# Shaping a minibinder against an HxlR-type helix-turn-helix protein

The target is an HTH hxlR-type domain-containing protein from Bacteroidota, and the sequence shown may be a single domain of it.

Target sequence: MEHYQKELQAIQDALHIVSGRWKMPIIALLCNGEFRYSELEKGLPKITPRMLSKELRDLEQNELVIRKVHQTLPVKVTYELADYGYTLVPLIIELTNWGLAHREKIMNEKHKTAQP

The site combines largely nonpolar helical surfaces with loops that offer positive charges and backbone hydrogen-bonding groups. A 74-residue minibinder meets it with helix 2, helix 3 and the loop between them.

Starting binder: ESAAERFVREARRILEELRASSSGGSRESRRRARKALVDAYIKSWNEIPDDDEDATRFQGTVGMLFFRILLEIN

A model of the two together, with the target as the first chain:
Amino acid sequence: MEHYQKELQAIQDALHIVSGRWKMPIIALLCNGEFRYSELEKGLPKITPRMLSKELRDLEQNELVIRKVHQTLPVKVTYELADYGYTLVPLIIELTNWGLAHREKIMNEKHKTAQP
Amino acid sequence: ESAAERFVREARRILEELRASSSGGSRESRRRARKALVDAYIKSWNEIPDDDEDATRFQGTVGMLFFRILLEIN
Repeated sequence: MEHYQKELQAIQDALHIVSGRWKMPIIALLCNGEFRYSELEKGLPKITPRMLSKELRDLEQNELVIRKVHQTLPVKVTYELADYGYTLVPLIIELTNWGLAHREKIMNEKHKTAQP
Repeated sequence: ESAAERFVREARRILEELRASSSGGSRESRRRARKALVDAYIKSWNEIPDDDEDATRFQGTVGMLFFRILLEIN
């Protein structure tokens, strides 16, 4: 097992989750509770049905979303946010902290060189 | 004012309102603040033009900020 190949894959997996166009707004809607597919589609009018289905399947596979089948008449399928999704928060905090420090460094350097 | 800047402004208002409340730590106050934050984020997300060449990056970054602020409510 190559140590760096595993790390490369791990970084790619994390970026796949946090930088995607559709995953974060889907997760945000689910912060309000459990919803049917049609309710999620209504909240995100720009997403195509094919893309919404793909993203929900991906989120379920990553254990960020729980898909429930209710044995009612008719059968009801809902989606809800899994508790595991909150483990993304420390990552976002560190990214934010680095970005703020980096931005301050670059902005100070530009002010020094741009002002005659 | 961009959609992202509007989200930031609304998020600040929500947090200030929660912190100023005498019951700001109550479960109900946090629930209402969380719902308002989600609504503001989704509105901002829906307002970003599809043809913006940086739309995907902006949408992702606003989503990460949403989660950061959500932690402060919970």

All structures and binding outcomes here are computed predictions, not measurements. Each candidate is made from the parent sequence, meaning the best design so far, and is compared with it. Target residues are labelled as such, and all others belong to the binder.

## The two helices and their connecting loop

The first candidate, E47Q/R68W, ranks worse than the parent sequence. In the parent, E47 on helix 2 only grazes target K46, while R68 on helix 3 rests against target I93. The candidate cannot be placed reliably on the target, so its contacts are unknown. Either the loss of a negative charge near a lysine or the bulk of tryptophan could be responsible.

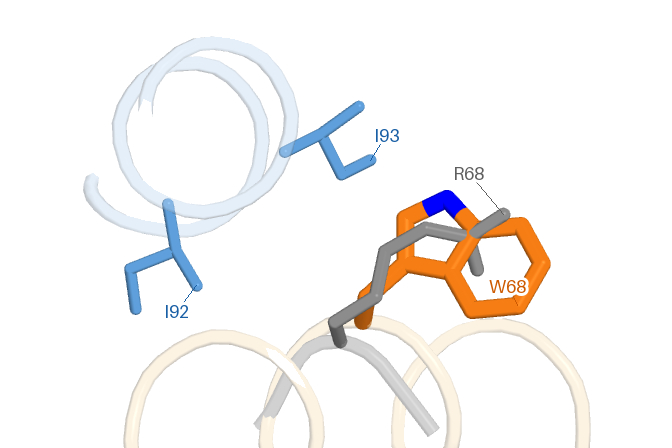
R68W beside target I92 and I93, with the old side chain gray, the new one orange and target residues blue. These views use one predicted model apiece and draw its polar contacts as dashes; the discussion ignores those that don't recur across predictions.

N46I/Q59E/F67L ranks about the same and is not kept. On helix 2, I46 loses asparagine's hydrogen bond to the backbone of target G43. On helix 3, E59 adds a salt bridge to target R21, while the smaller L67 still reaches target M24 and I92 but no longer target I27 and V89. The new charge pair may offset the losses, so a tie need not mean that each mutation is harmless.

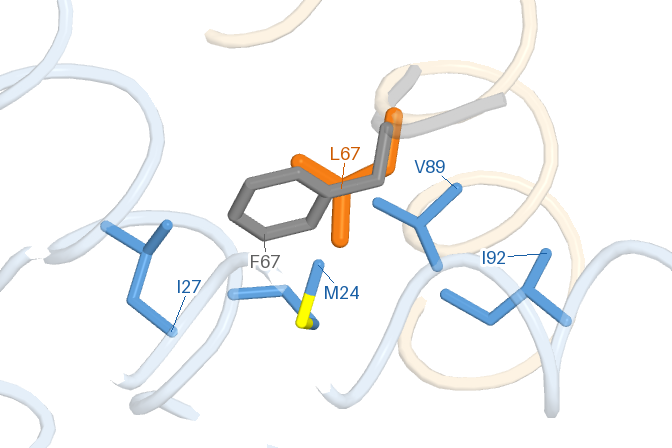
F67L among target M24, I27, V89 and I92.

With W45E/D50Y, the design ranks worse. The parent's W45, on helix 2, lies against target W22, P25, L44 and K46 and hydrogen-bonds to the backbone of target R21. In the loop, D50 forms salt bridges with target R21 and K46. No dependable arrangement emerges for the candidate, but putting a carboxylate in a mostly nonpolar niche and removing one from beside positive charges are both plausible costs.

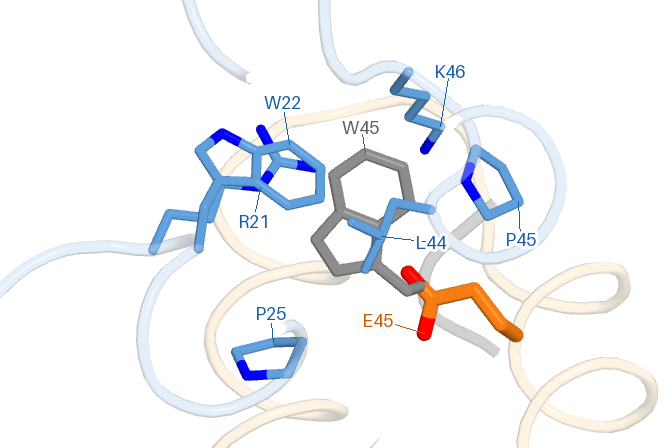
W45E with target R21, W22, P25, L44, P45 and K46.

R34V/G63S/F66W ranks far worse. Beforehand, R34 on helix 2 skims target C31 and N32. On helix 3, G63 lies just within reach of target M24, and F66 covers target A28 and C31. Enlarging both helix 3 residues may crowd the target helix, although the modelled complex is too uncertain to show this.

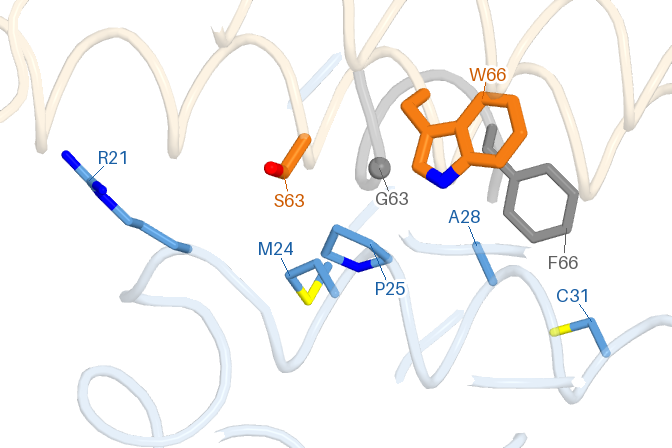
F66W and G63S near target M24, P25, A28 and C31.

E47D/D50P ranks worse, leaving the starting design as the parent sequence. D47 shortens a side chain at the margin of target K46, while P50 removes the charge that pairs with target R21 and K46 and restricts the loop backbone. The candidate's placement is unresolved, but the result fits a preference for an acid at position 50.

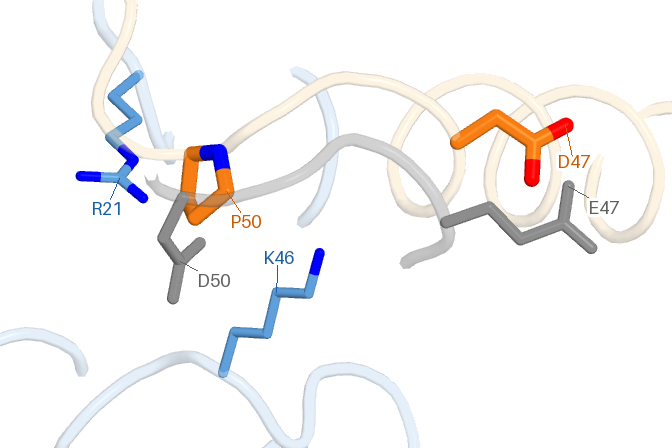
D50P and E47D beside target R21 and K46.

## Along helix 3

I48L/Q59N/L71P ranks far better and becomes the parent sequence. Where Q59 leaned on target R21, the shorter N59 hydrogen-bonds to the backbone of target G20 and R21 and meets target M24. In the loop, L48 preserves the backbone hydrogen bond to target K46. Near the end of helix 3, P71 retains only a trace of leucine's contact with target V89.

Nearby, D52 gains a salt bridge to target R21 and A55 settles against the same arginine, while D50 loses its bridge to target K46. A short amide anchored to the target backbone may draw this region into a closer fit, though none of the mutations is tested alone.

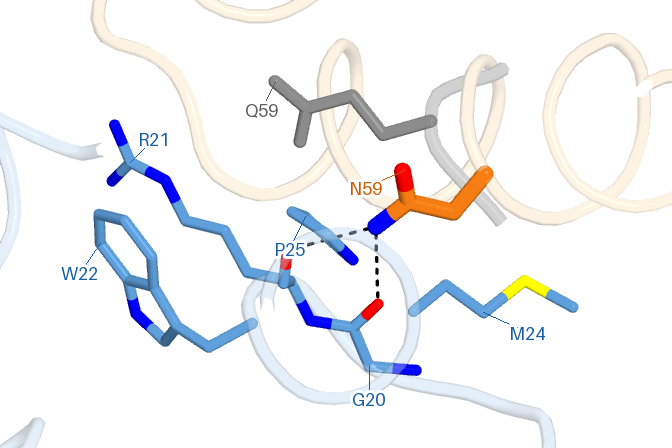
Q59N with target G20, R21, W22, M24 and P25.

R34M/R68A leaves the ranking essentially unchanged and is not carried forward. M34 gives up arginine's hydrogen bond to the backbone of target C31, and A68 only brushes the surface around target I93 where R68 rested. P71 picks up contact with target I93, while K35 loses contact with target N32. Neither arginine appears essential.

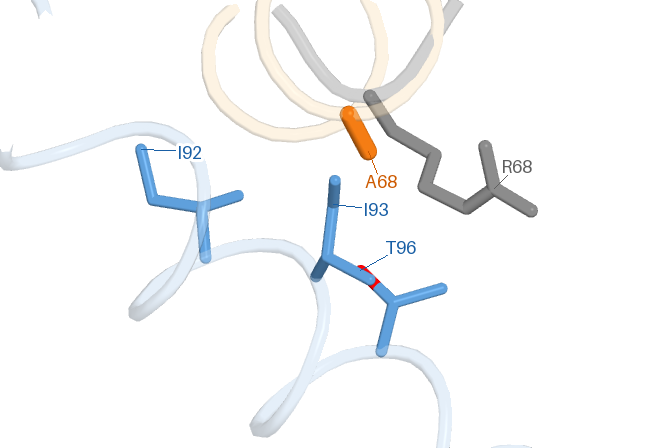
R68A facing target I92, I93 and T96.

The D52N/P71V candidate ranks worse. At the start of helix 3, N52 reduces the salt bridge with target R21 to a hydrogen bond. V71 makes fuller contact with target V89, but V38 on helix 2 parts from target A28. One reading is that the charge pair is worth more than extra packing at the helix's far end.

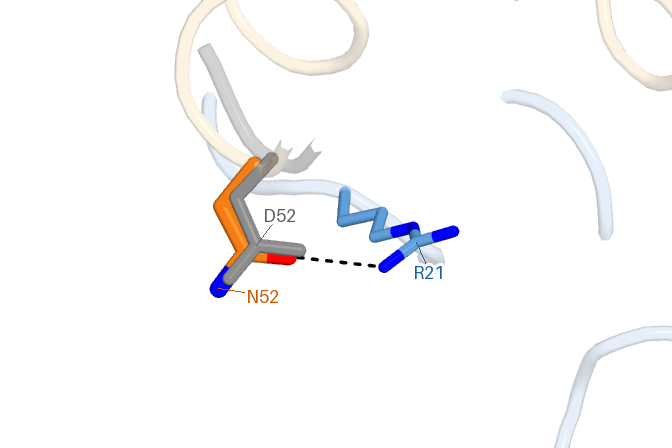
D52N beside target R21.

N59R/L70S ranks far worse. It replaces the amide that bonds to the backbone of target G20 and R21, along with a leucine that lightly meets target C31. The new contacts cannot be assigned with confidence. A long, positive side chain probably suits the space beside target R21 poorly, though the polar S70 may also contribute.

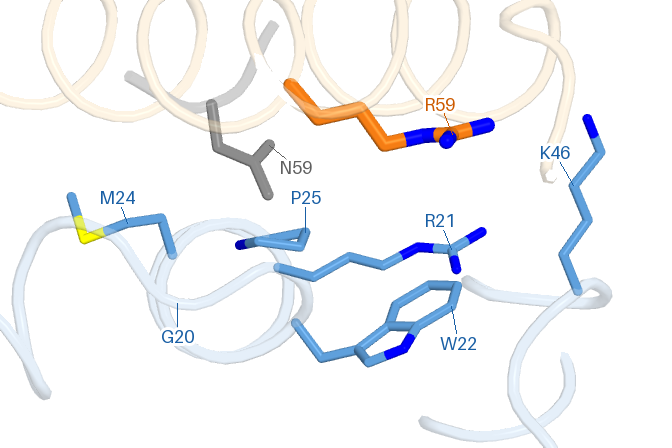
N59R near target G20, R21, M24 and K46.

## The nonpolar face and its edges

R34F/W45L ranks far worse than the parent sequence. W45 spans target R21, W22, P25 and L44, whereas L45 reaches only the proline. F34 exchanges a hydrogen bond for packing at target C31. The losses extend to the D50 salt bridge with target R21, V38's contact with target A28 and N59's with target M24. Since position 34 has tolerated methionine, an underfilled niche at 45 is the likelier cause.

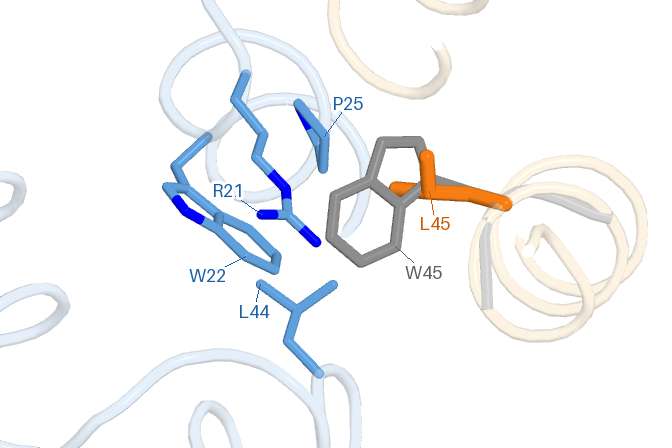
W45L against target R21, W22, P25 and L44.

For P49N/A55S/F67L, the ranking is also far worse. Loop residue 49 stays at the fringe of target K46, and residue 55 stays against target R21, but L67 loses phenylalanine's reach to target I27. That loss may matter more here than in the earlier tie, where a new salt bridge accompanied it. Removing proline could also loosen the loop.

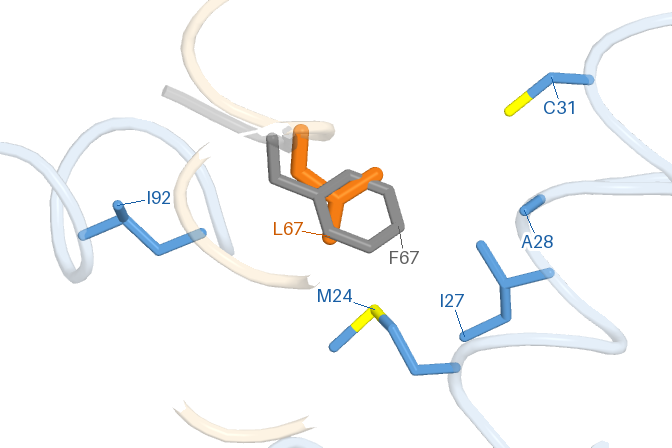
F67L with target M24, I27, A28, C31 and I92.

V38I/M64L ranks better, and both mutations pass into the parent sequence. On helix 2, the larger I38 shifts from target A28 to C31 while keeping target N32. On helix 3, L64 meets target M24 and I92 in place of methionine's partners, target V18 and L95. F67 also gains target A28. The benefit may come from a rearrangement of neighbouring nonpolar side chains.

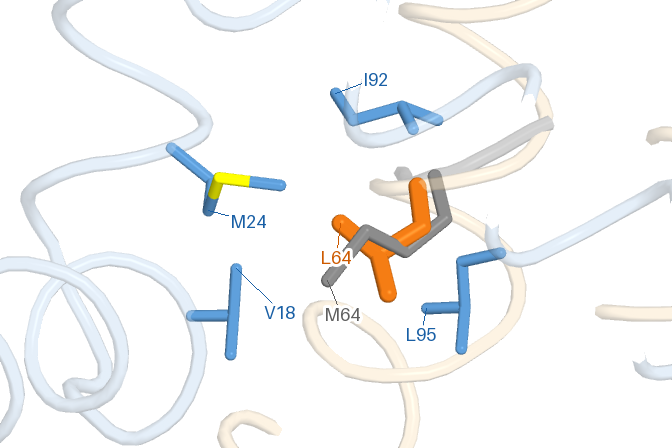
M64L among target V18, M24, I92 and L95.

I38V/D39A ranks level with the parent sequence, which therefore keeps I38 and D39. V38 returns from target C31 to A28, and position 39 has no lasting contact in either form. Y41 gains target P25 and F66 gains target C31, while F67 leaves target A28. This patch seems able to accommodate either branched residue at 38.

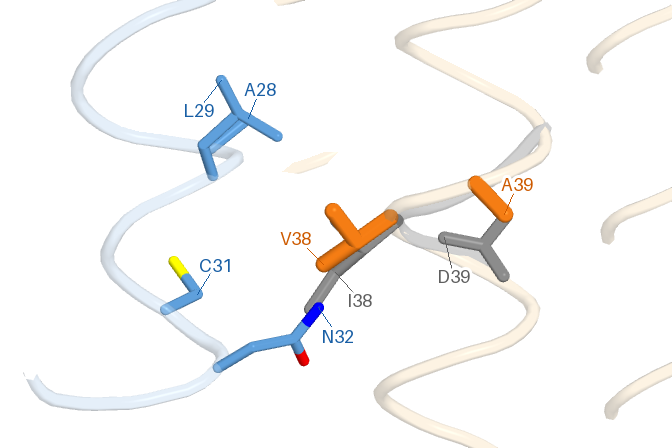
I38V and D39A near target A28, L29, C31 and N32.

D51Y/F67L ranks far worse. In the loop, D51's faint contact with target R21 disappears with tyrosine. L67 keeps target M24 but trades target I27 and A28 for I92. Y41 and F66 gain packing, yet D50 loses its salt bridge to target R21 and R68 leaves target I93. Leucine again falls short of target I27, although disturbing the acidic loop could account for part of the decline.

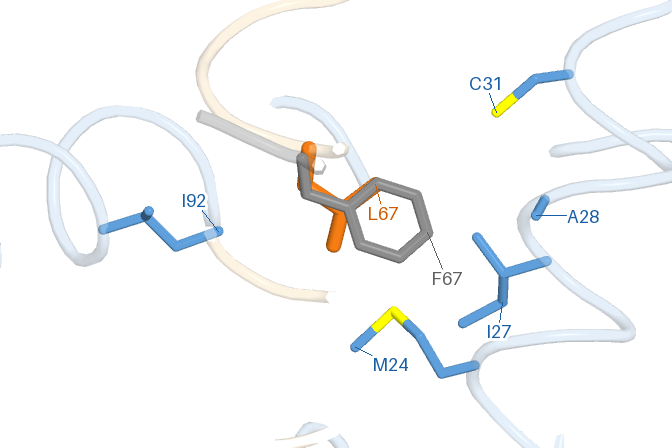
F67L beside target M24, I27, A28 and I92.

With L48V/F67Y, the candidate again ranks far worse. V48 maintains the backbone hydrogen bond to target K46, and Y67 holds target M24 and I27 while exchanging target A28 for I92. W45 shifts from target R21 to K46, and N46 loses its bond to target G43. These modest changes do not readily explain so large a drop. Burying tyrosine's hydroxyl in nonpolar surroundings is one possible cost.

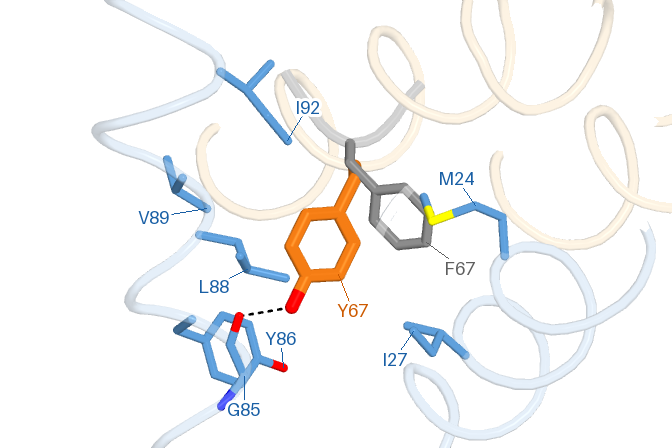
F67Y with target M24, I27, Y86, V89 and I92.

## Around the target's G20–R21 loop

W45F/L64M ranks better and is adopted as the parent sequence. F45 keeps tryptophan's contacts with target R21, W22, P25 and L44, suggesting that a smaller aromatic ring can fill the niche where leucine did not. M64 moves back from target M24 and I92 to target V18 and L95. T56 now meets target G20, and N59 adds target P25. Because opposite swaps at 64 both occur in improved candidates, neither residue is clearly superior there.

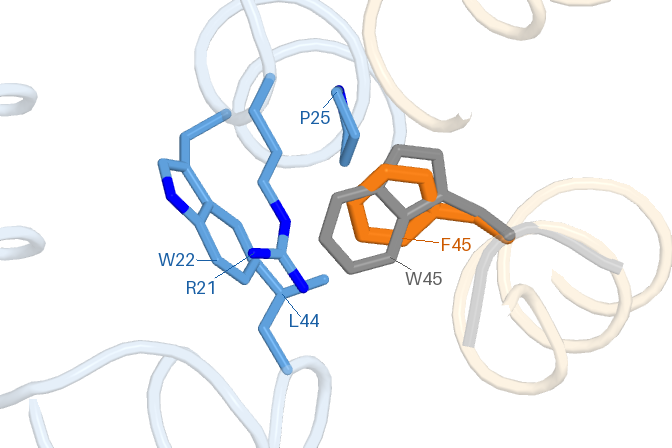
W45F against target R21, W22, P25 and L44.

Y41V/N46Q/N59Y ranks far worse. In the parent, Y41 on helix 2 rests on target A28, N46 bonds to the backbone of target G43, and N59 bonds to that of target G20 and R21. The candidate has no trustworthy placement. Tyrosine at 59 is unlikely to reproduce asparagine's compact geometry, but shrinking residue 41 and lengthening residue 46 may hurt too.

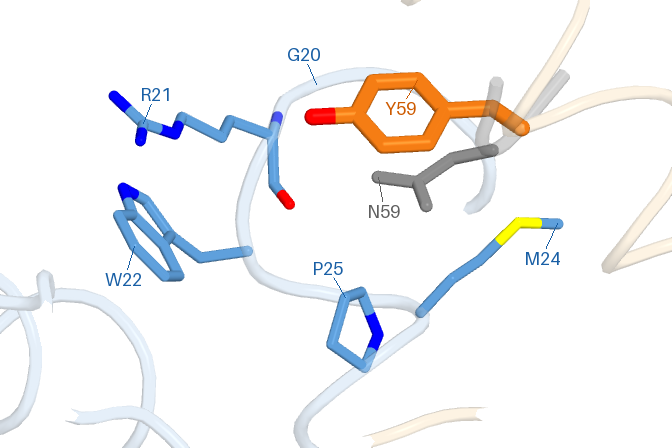
N59Y laid onto the earlier design's pose, near target G20, R21, W22, M24 and P25.

## The whole interface

The best design is the one produced by W45F/L64M. It carries V38I/W45F/I48L/Q59N/L71P relative to the start, ranks far better than that design and has a confidently predicted interface.

Final binder: ESAAERFVREARRILEELRASSSGGSRESRRRARKALIDAYIKSFNELPDDDEDATRFNGTVGMLFFRILPEIN

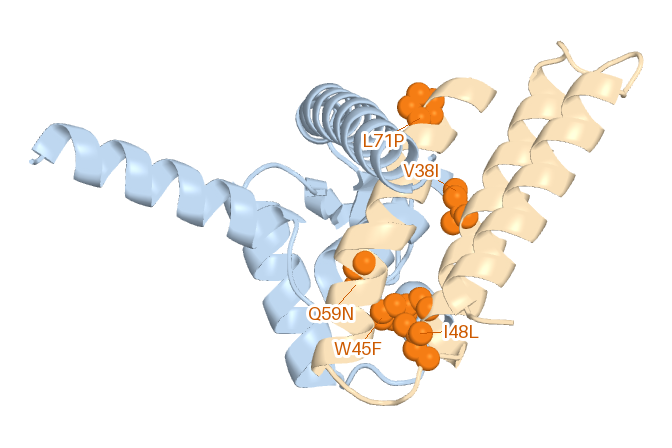
The final complex, with the target pale blue, the binder pale orange and the side chains that differ from the start as orange spheres.

The predictions favor a binder that surrounds the target's G20–R21 loop with well-matched polar groups. That means a short amide, N59, for the backbone and acids at D50 and D52 for target R21. Nearby, N46 and the backbone of L48 hold the target loop at G43 and K46.

On the nonpolar surface, they favor an aromatic ring at 45 over target W22, P25 and L44, and phenylalanine at 67 against target M24, I27 and A28. There is more latitude elsewhere: valine or isoleucine at 38, methionine or leucine at 64, and no clear need for arginine at 34 or 68.

The changes to avoid are inferred from combined mutations. They include a large residue at 59, leucine or glutamate at 45, tyrosine or uncompensated leucine at 67, added bulk at 63 and 66 together, and removal of the negative charges beside target R21.